Scientist: The target is the putative host cell surface-exposed lipoprotein Ltp-like HTH region domain-containing protein: MVANGANSNHDSNSGGNSQSSSSDGSGKSDDTPADYKAALKKGQSYAQTMNMSKQGIYNQLTSSVEQFTPEAAQYAIDHIDANWNENALKKAKDYQSQQNMSPEAVRTQLTSEIEGFTPEEADYAIQHLNG

The starting nanobody, numbered sequentially along its chain, is: QVQLQESGGGLVQAGGSLRLSCVASGRTLSKDQRVWFRQAPGKERKFVAAIVLGFTNYAESVKGRFTISRDNAKNTVHLQMNSLKPEDTAVYYCHSRDFRFLLEYWGKGTQVTVSS

Structure prediction before any mutation:
């Protein structure tokens, strides 16, 4: 088992072979469990192609459809390379233009449990809407 | 309005096979998450298989026996069910999720009954 702490839902195929080295010659060594890497790869795709929020991606990764552990999903959202404010803005533009929503309705939708953007990300999106 | 319609259910003996289909209308669902769920009598609805952007996932209880596939030209997803067991008896539901607006759609279900 490579991961710290107990996790009854965690796949332990990454066992105790957790040789993590920060020394010079092995600086590129990667002890990250395979399921963590898979979660990150899928999460990155969701962020880039679907403009999802950090919380929305976590919820998708831990859903019955994806079945990642909370730990793998947390790792993914902590390592995704994305501009979350920009994702909120892209979603806001879609809601405004395709669903004919007012800016305030868009703000409410962005911060809903379904979309999961933070109030700060929604504020950024509303401030940058064209109109 | 997106509508989903399942077909291909029926009665089959244990060890047999069935192929379910779920055809969609209203718009192209090629980028949607497409999922099969099932619900046995008196039980909660449970995940069976999913396909999203070319990734597939399966419930542990069906791995190696069931295969999900997508035919985008026909706006259809399939579930090939082999080596069927009485425990697979359920109503099978097709489900789709639109990531752009996070809308969800459900079919009405198709009965699969596996006799021993």
């Amino acid at each position: 088992m490579v991961a710290n702490g107990a996790n009854s839902n965690h796949d332990s195929n990454s066992g105790g072979n957790s040789q993590s080295s920060s020394s010079d010659g092995s600086g590129k060594s990667d002890d990250t469990p395979a399921d963590y890497k898979a979660a990150l790869k899928k999460g990155q795709s969701y962020a880039q192609t679907m403009n999802m929020s950090k919380q929305g991606i976590y919820n998708q990764l831990t859903s019955s459809v994806e079945q990642f552990t909370p730990e793998a999903a947390q790792y993914a959202i902590d390592h995704i390379d994305a501009n979350w404010n920009e994702n909120a803005l892209k979603k806001a533009k879609d809601y405004q233009s395709q669903q004919n929503m007012s800016p305030e309705a868009v703000r409410t939708q962005l911060t809903s449990e379904i979309e999961g953007f933070t109030p700060e990300e929604a504020d950024y999106a509303i401030q940058h809407l064209n109109g | 309005q997106v509508q989903l319609q399942e077909s291909g259910g029926g009665l089959v003996q244990a060890g047999g096979s069935l192929r379910l289909s779920c055809v969609a209308s209203g718009r192209t669902l090629s980028k949607d998450q497409r999922v099969w769920f099932r619900q046995a009598p008196g039980k909660e609805r449970k995940f069976v298989a999913a396909i999203v952007l070319g990734f597939t996932n399966y419930a542990e209880s069906v791995k190696g026996r069931f295969t999900i596939s997508r035919d985008n030209a026909k706006n259809t997803v399939h579930l090939q069910m082999n080596s069927l067991k009485p425990e697979d008896t359920a109503v099978y539901y097709c489900h789709s999720r639109d990531f752009r607006f996070l809308l969800e759609y459900w079919g009405k279900g198709t009965q699969v009954t596996v006799s021993s």

All structures and binding effects here are computed, not measured.

Would Arg97Ala in CDR3 hurt how this binder sticks to the target?

Colleague: Yes, it's predicted to hurt. Arg97 hydrogen-bonds to target Gln60, while alanine makes no lasting contact. Binder Arg100 also loses its backbone hydrogen bond to target Lys91, so a large side chain at 97 may help position the loop.

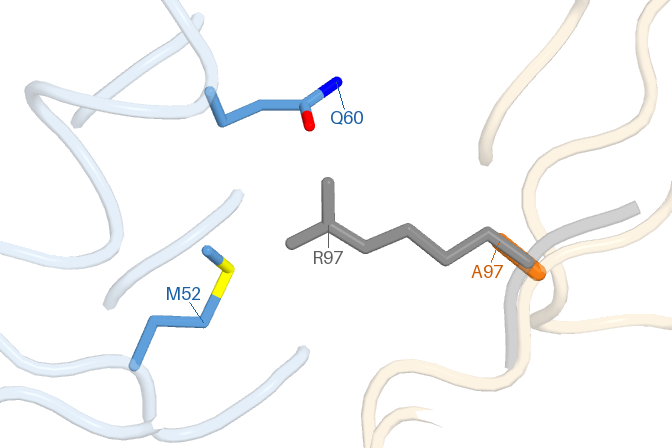
Arg97Ala near target Met52 and Gln60, with the old side chain gray, the new one orange and target residues blue. Dashes in these pictures mark polar contacts in a single prediction; the text goes by what most predictions agree on, which may be fewer bonds.

Scientist: How's binding affected by Phe99Arg, in the same loop?

Colleague: Very negatively, by prediction. Phe99 nestles against target Tyr46, Met50, Met52 and Gln60, and its backbone bonds to Lys91. The mutant has no reliable modelled placement, but that largely nonpolar patch probably suits a ring better than a charge.

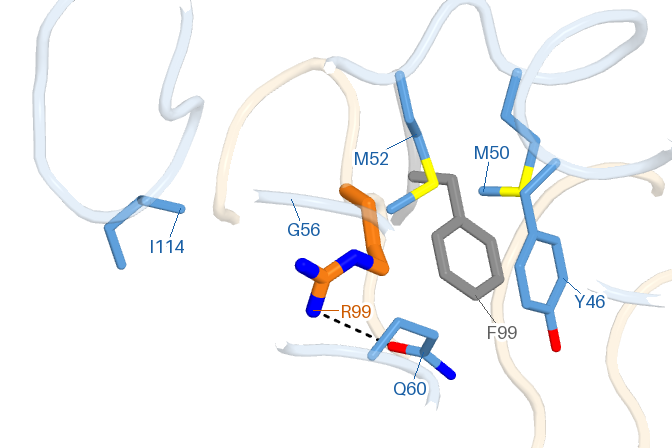
Phe99Arg among target Tyr46, Met50, Met52 and Gln60.

Scientist: Would swapping to a mutant with Val52Gly and Leu53Pro in CDR2, plus Arg100Ser and Leu102Ala in CDR3, improve our hit?

Colleague: No, expect a setback. Glycine gives up valine's light touch on target Tyr46 and Glu66, and serine loses arginine's packing against target Asp94. Proline still meets target Met50, and alanine still meets Ile114 and Glu115. Smaller side chains may fill the interface less well, though no single mutation can be blamed.

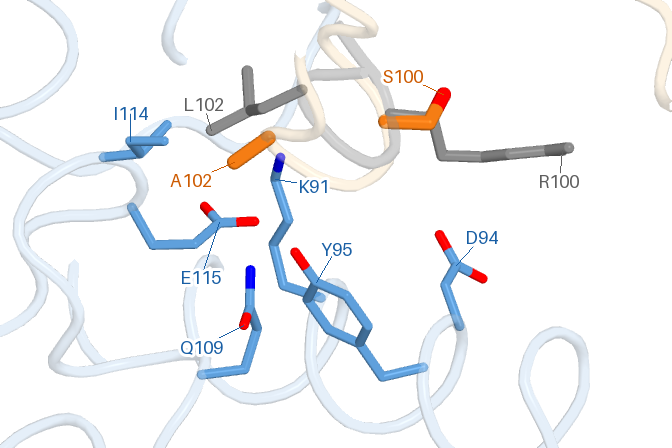
Leu102Ala and Arg100Ser near target Lys91, Asp94, Ile114 and Glu115.

Scientist: Suppose I introduce Arg97Tyr. What happens to binding?

Colleague: Predicted binding increases, and this becomes the working design. Tyrosine drops the hydrogen bond to target Gln60 and finds no stable partner, while binder Leu53 gains packing against target Thr49. The contacts don't fully explain the gain. Since alanine loses the same bond and fares worse, bulk may matter more here than the bond.

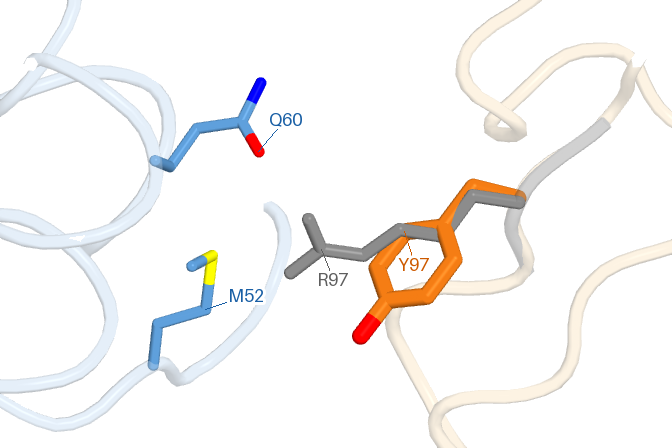
Arg97Tyr beside target Met52 and Gln60.

Scientist: Can Lys31Phe in CDR1, with Phe99Thr, Arg100Met and Leu102Arg, be regarded as beneficial for engaging the target?

Colleague: No, it's predicted to be severely detrimental. Beforehand, binder Lys31 grazes target Met50, Phe99 occupies the methionine patch, Arg100's backbone bonds to target Lys91, and Leu102 lies against target Ile114 and Glu115. Afterward, no trustworthy complex emerges. Losing the Phe99 ring is a plausible cause, but the other mutations could contribute.

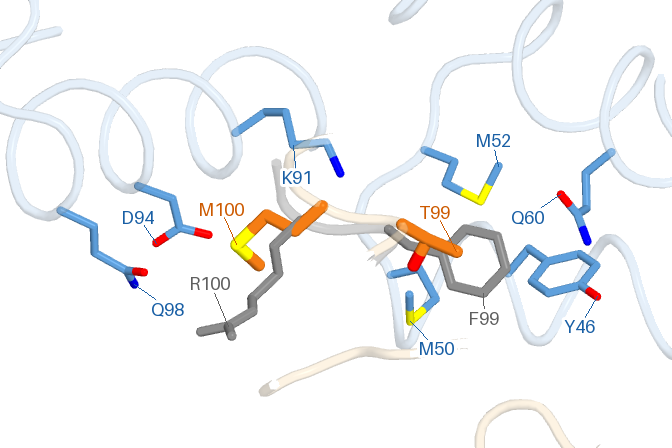
Phe99Thr and Arg100Met with target Tyr46, Met50, Met52, Lys91 and Asp94.

Scientist: Would Val52Ile, Arg100Lys, Phe101Trp and Leu102Phe together hurt binding?

Colleague: No, they're predicted to help, actually, and all carry forward. Where Arg100 offered a backbone bond to target Lys91, Lys100 packs and forms a salt bridge with target Asp94 and hydrogen-bonds to Gln98. The others keep their target partners: Tyr46 for Ile52; Asp94, Tyr95, Gln98 and Gln99 for Trp101; Ile114 and Glu115 for Phe102. Charge pairing and larger nonpolar surfaces may outweigh binder Phe99 slipping off target Tyr46, but the credit belongs to the set.

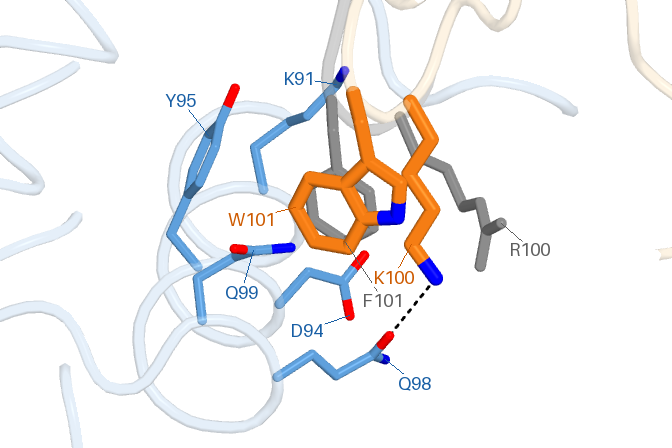
Phe101Trp and Arg100Lys against target Lys91, Asp94, Tyr95, Gln98 and Gln99.

Scientist: How's binding affected by Lys31Ser, Ile52Lys and Phe55Tyr?

Colleague: Negatively, by a large predicted margin. In the working design, Lys31 rests on target Thr49, Ile52 on target Tyr46, and CDR2's Phe55 on the target helix at Lys41, Lys42 and Ser45. The mutant can't be placed with confidence. A new positive charge near those lysines might be unwelcome, though that's only an inference.

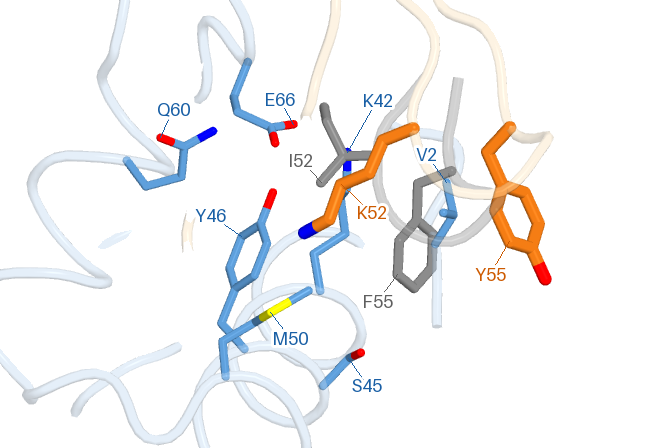
Ile52Lys and Phe55Tyr near target Lys42, Ser45 and Tyr46.

Scientist: Would swapping the working design for the Phe99Gly mutant improve our hit?

Colleague: No, that's a major predicted setback. Glycine removes the ring lying against target Met50, Met52 and Gln60, and the binding arrangement becomes uncertain. With both arginine and glycine faring badly alone, the ring's packing looks central. Glycine may also loosen the loop.

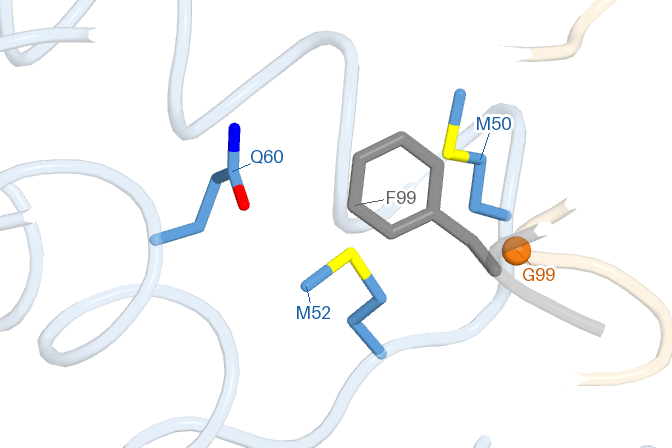
Phe99Gly laid onto the earlier design's pose, with target Met50, Met52 and Gln60.

Scientist: Say I introduce Tyr97Arg, Lys100Ser, Trp101Leu and Phe102Pro. What happens?

Colleague: Computed binding decreases. Arginine, like tyrosine, only brushes target Ile114. Serine forfeits the salt bridge to target Asp94 and the hydrogen bond to Gln98, and leucine no longer reaches Asp94. Proline keeps target Ile114 but trades Glu115 for Tyr95. Together they probably weaken CDR3's hold on the helix carrying Asp94.

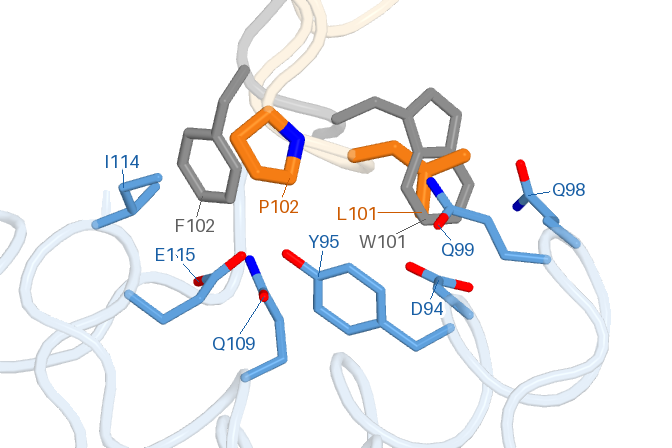
Trp101Leu and Phe102Pro with target Asp94, Tyr95, Gln98, Ile114 and Glu115.

Scientist: Can Tyr97Arg, Lys100Ser and Trp101Leu be considered beneficial when paired with Phe102Glu?

Colleague: No, that's modelled as detrimental. Arg97 regains the bond to target Gln60, and leucine keeps tryptophan's partners, but serine again loses lysine's polar links. Glu102 still touches target Ile114 while bringing a negative charge close to Glu115, which probably repels it.

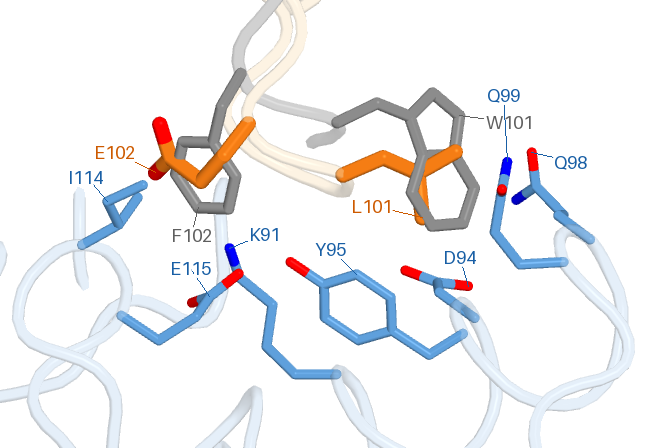
Trp101Leu and Phe102Glu near target Asp94, Tyr95, Ile114 and Glu115.

Scientist: Would Val35Asp in CDR1, with Ile52Asn and Tyr97Val, hurt how the binder sticks?

Colleague: Yes, it's predicted to hurt badly. Val35 sits against target Val65, which aspartate hardly reaches, and binder Asn57 loses its bond to that valine's backbone. Asn52 replaces packing on target Tyr46 with a hydrogen bond, and Val97 has no consistent partner. Binder Leu53 and Phe55 also leave target Thr49 and Ser45. CDR3 gains some contacts, but these apparently can't offset putting polar groups where nonpolar ones fitted.

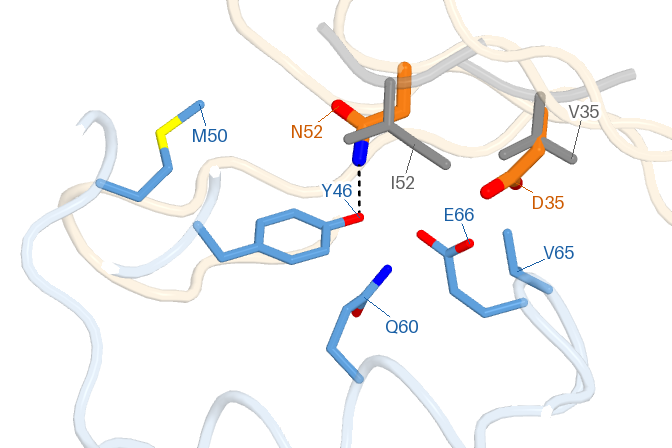
Ile52Asn and Val35Asp beside target Tyr46, Val65 and Glu66.

Scientist: How's binding affected by Gly54Asp in CDR2, with Tyr97Lys and Trp101Phe?

Colleague: Positively, the predictions say, so this becomes the working design. Lys97 hydrogen-bonds to target Gln60, where tyrosine merely skimmed Ile114. Phe101 covers the same residues as tryptophan, and position 54 has no persistent contact either way. Binder Phe102 adds target Met52. Lys100 gains a backbone bond to target Lys91 but loses its salt bridge and its bond to target Gln98. With such trades, no one mutation can take the credit.

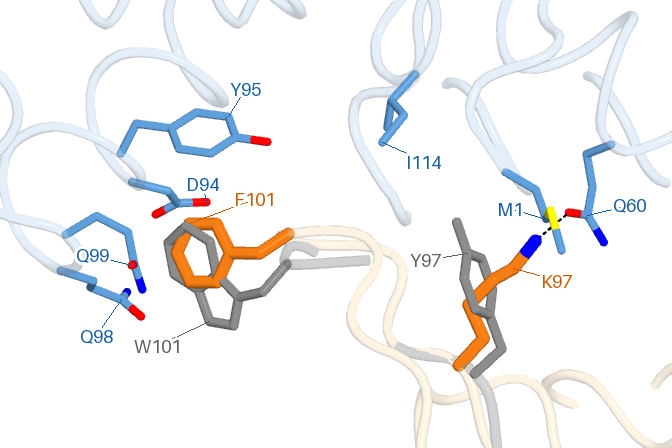
Trp101Phe and Tyr97Lys with target Gln60, Asp94, Tyr95, Gln98 and Gln99.

Scientist: Would switching to the Lys100Ser mutant improve our hit?

Colleague: No, it's an expected setback. The backbone bond to target Lys91 survives, but packing against Asp94 goes. Binder Lys31 and Leu53 pick up target Met50 and Tyr46 without making up for it. This isolated change suggests that a long, positive side chain suits the spot beside Asp94, even without a salt bridge.

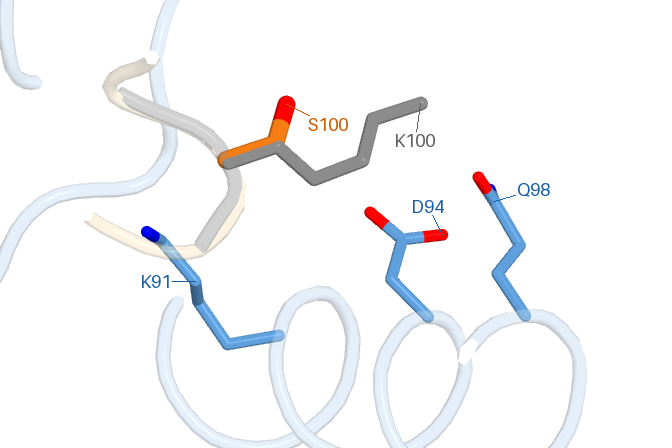
Lys100Ser near target Lys91, Asp94 and Gln98.

Scientist: What happens to binding if I introduce Val35Ala, Phe99Tyr and Phe102Met?

Colleague: It's predicted to decrease. Alanine lets go of target Val65. Tyrosine adds a hydrogen bond to target Gln60 but loses Tyr46, and methionine keeps target Ile114 and Glu115 but loses Met52. The extra bond seems not to repay the combined loss of packing.

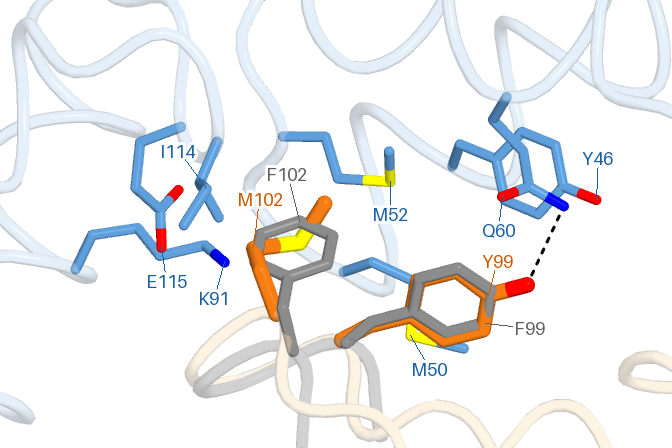
Phe99Tyr and Phe102Met among target Tyr46, Met52, Gln60, Ile114 and Glu115.

Scientist: Can Lys31Asp and Gln33Glu in CDR1, plus Ile52Ala, be regarded as beneficial?

Colleague: No, they're predicted to be about neutral, so the working design stays. Asp31 meets target Met50 more fully than lysine did. Glu33 retains glutamine's bond to target Gln60 and contact with Val65, but approaches the like-charged Glu66. Ala52 nearly loses target Tyr46, while binder Leu53 settles against it and Ser45. Gains and losses may cancel.

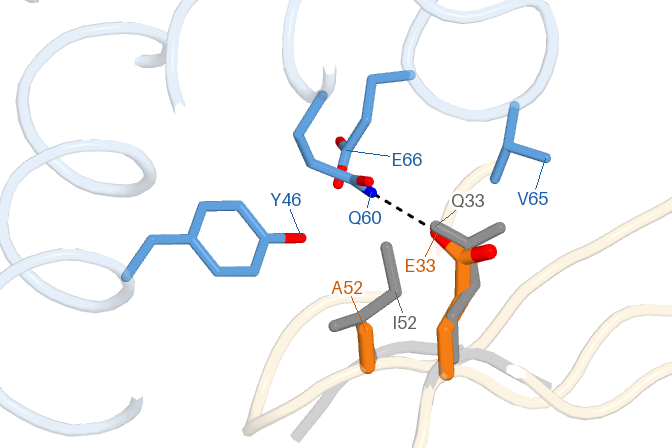
Gln33Glu and Ile52Ala with target Tyr46, Gln60, Val65 and Glu66.

Scientist: Which design comes out best overall?

Colleague: The one carrying Val52Ile, Gly54Asp, Arg97Lys, Arg100Lys and Leu102Phe, with position 101 back to phenylalanine. Its interface is confidently modelled, and it's predicted to bind far better than the start: QVQLQESGGGLVQAGGSLRLSCVASGRTLSKDQRVWFRQAPGKERKFVAAIILDFTNYAESVKGRFTISRDNAKNTVHLQMNSLKPEDTAVYYCHSKDFKFFLEYWGKGTQVTVSS

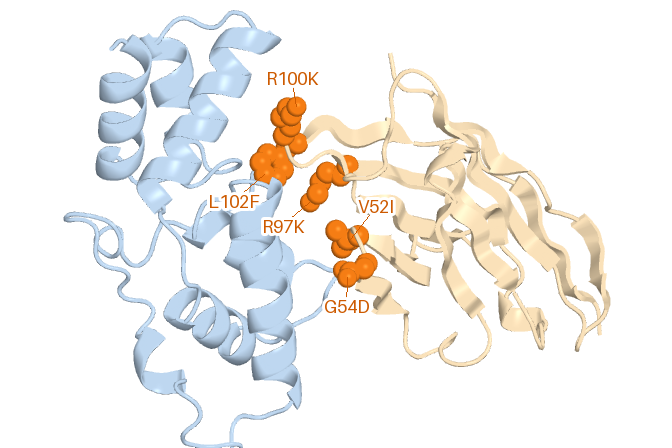
The final complex, with the target pale blue, the binder pale orange and side chains that differ from the start as orange spheres.

Scientist: So what does this target want from a binder?

Colleague: The predictions favor an aromatic CDR3. The clearest case is Phe99, against target Tyr46, Met50, Met52 and Gln60. Rings at 101, on the target's Tyr95 helix, and at 102, by target Ile114, also appear suitable, though that evidence comes from combined mutations. Position 100 favors a long, positive side chain beside target Asp94, and 97 a large one, with or without a bond to target Gln60.

Around that core, the favored design surrounds target Val65 with binder Gln33, Val35, framework Phe47 and Asn57. It also lays nonpolar Ile52, Leu53 and Phe55 along the target helix from Lys42 to Met50.

The predictions argue against removing the ring at 99, or shrinking 97 to alanine or 100 to serine. Less certainly, they disfavor acidic residues at 35 or 102 and polar ones at 52.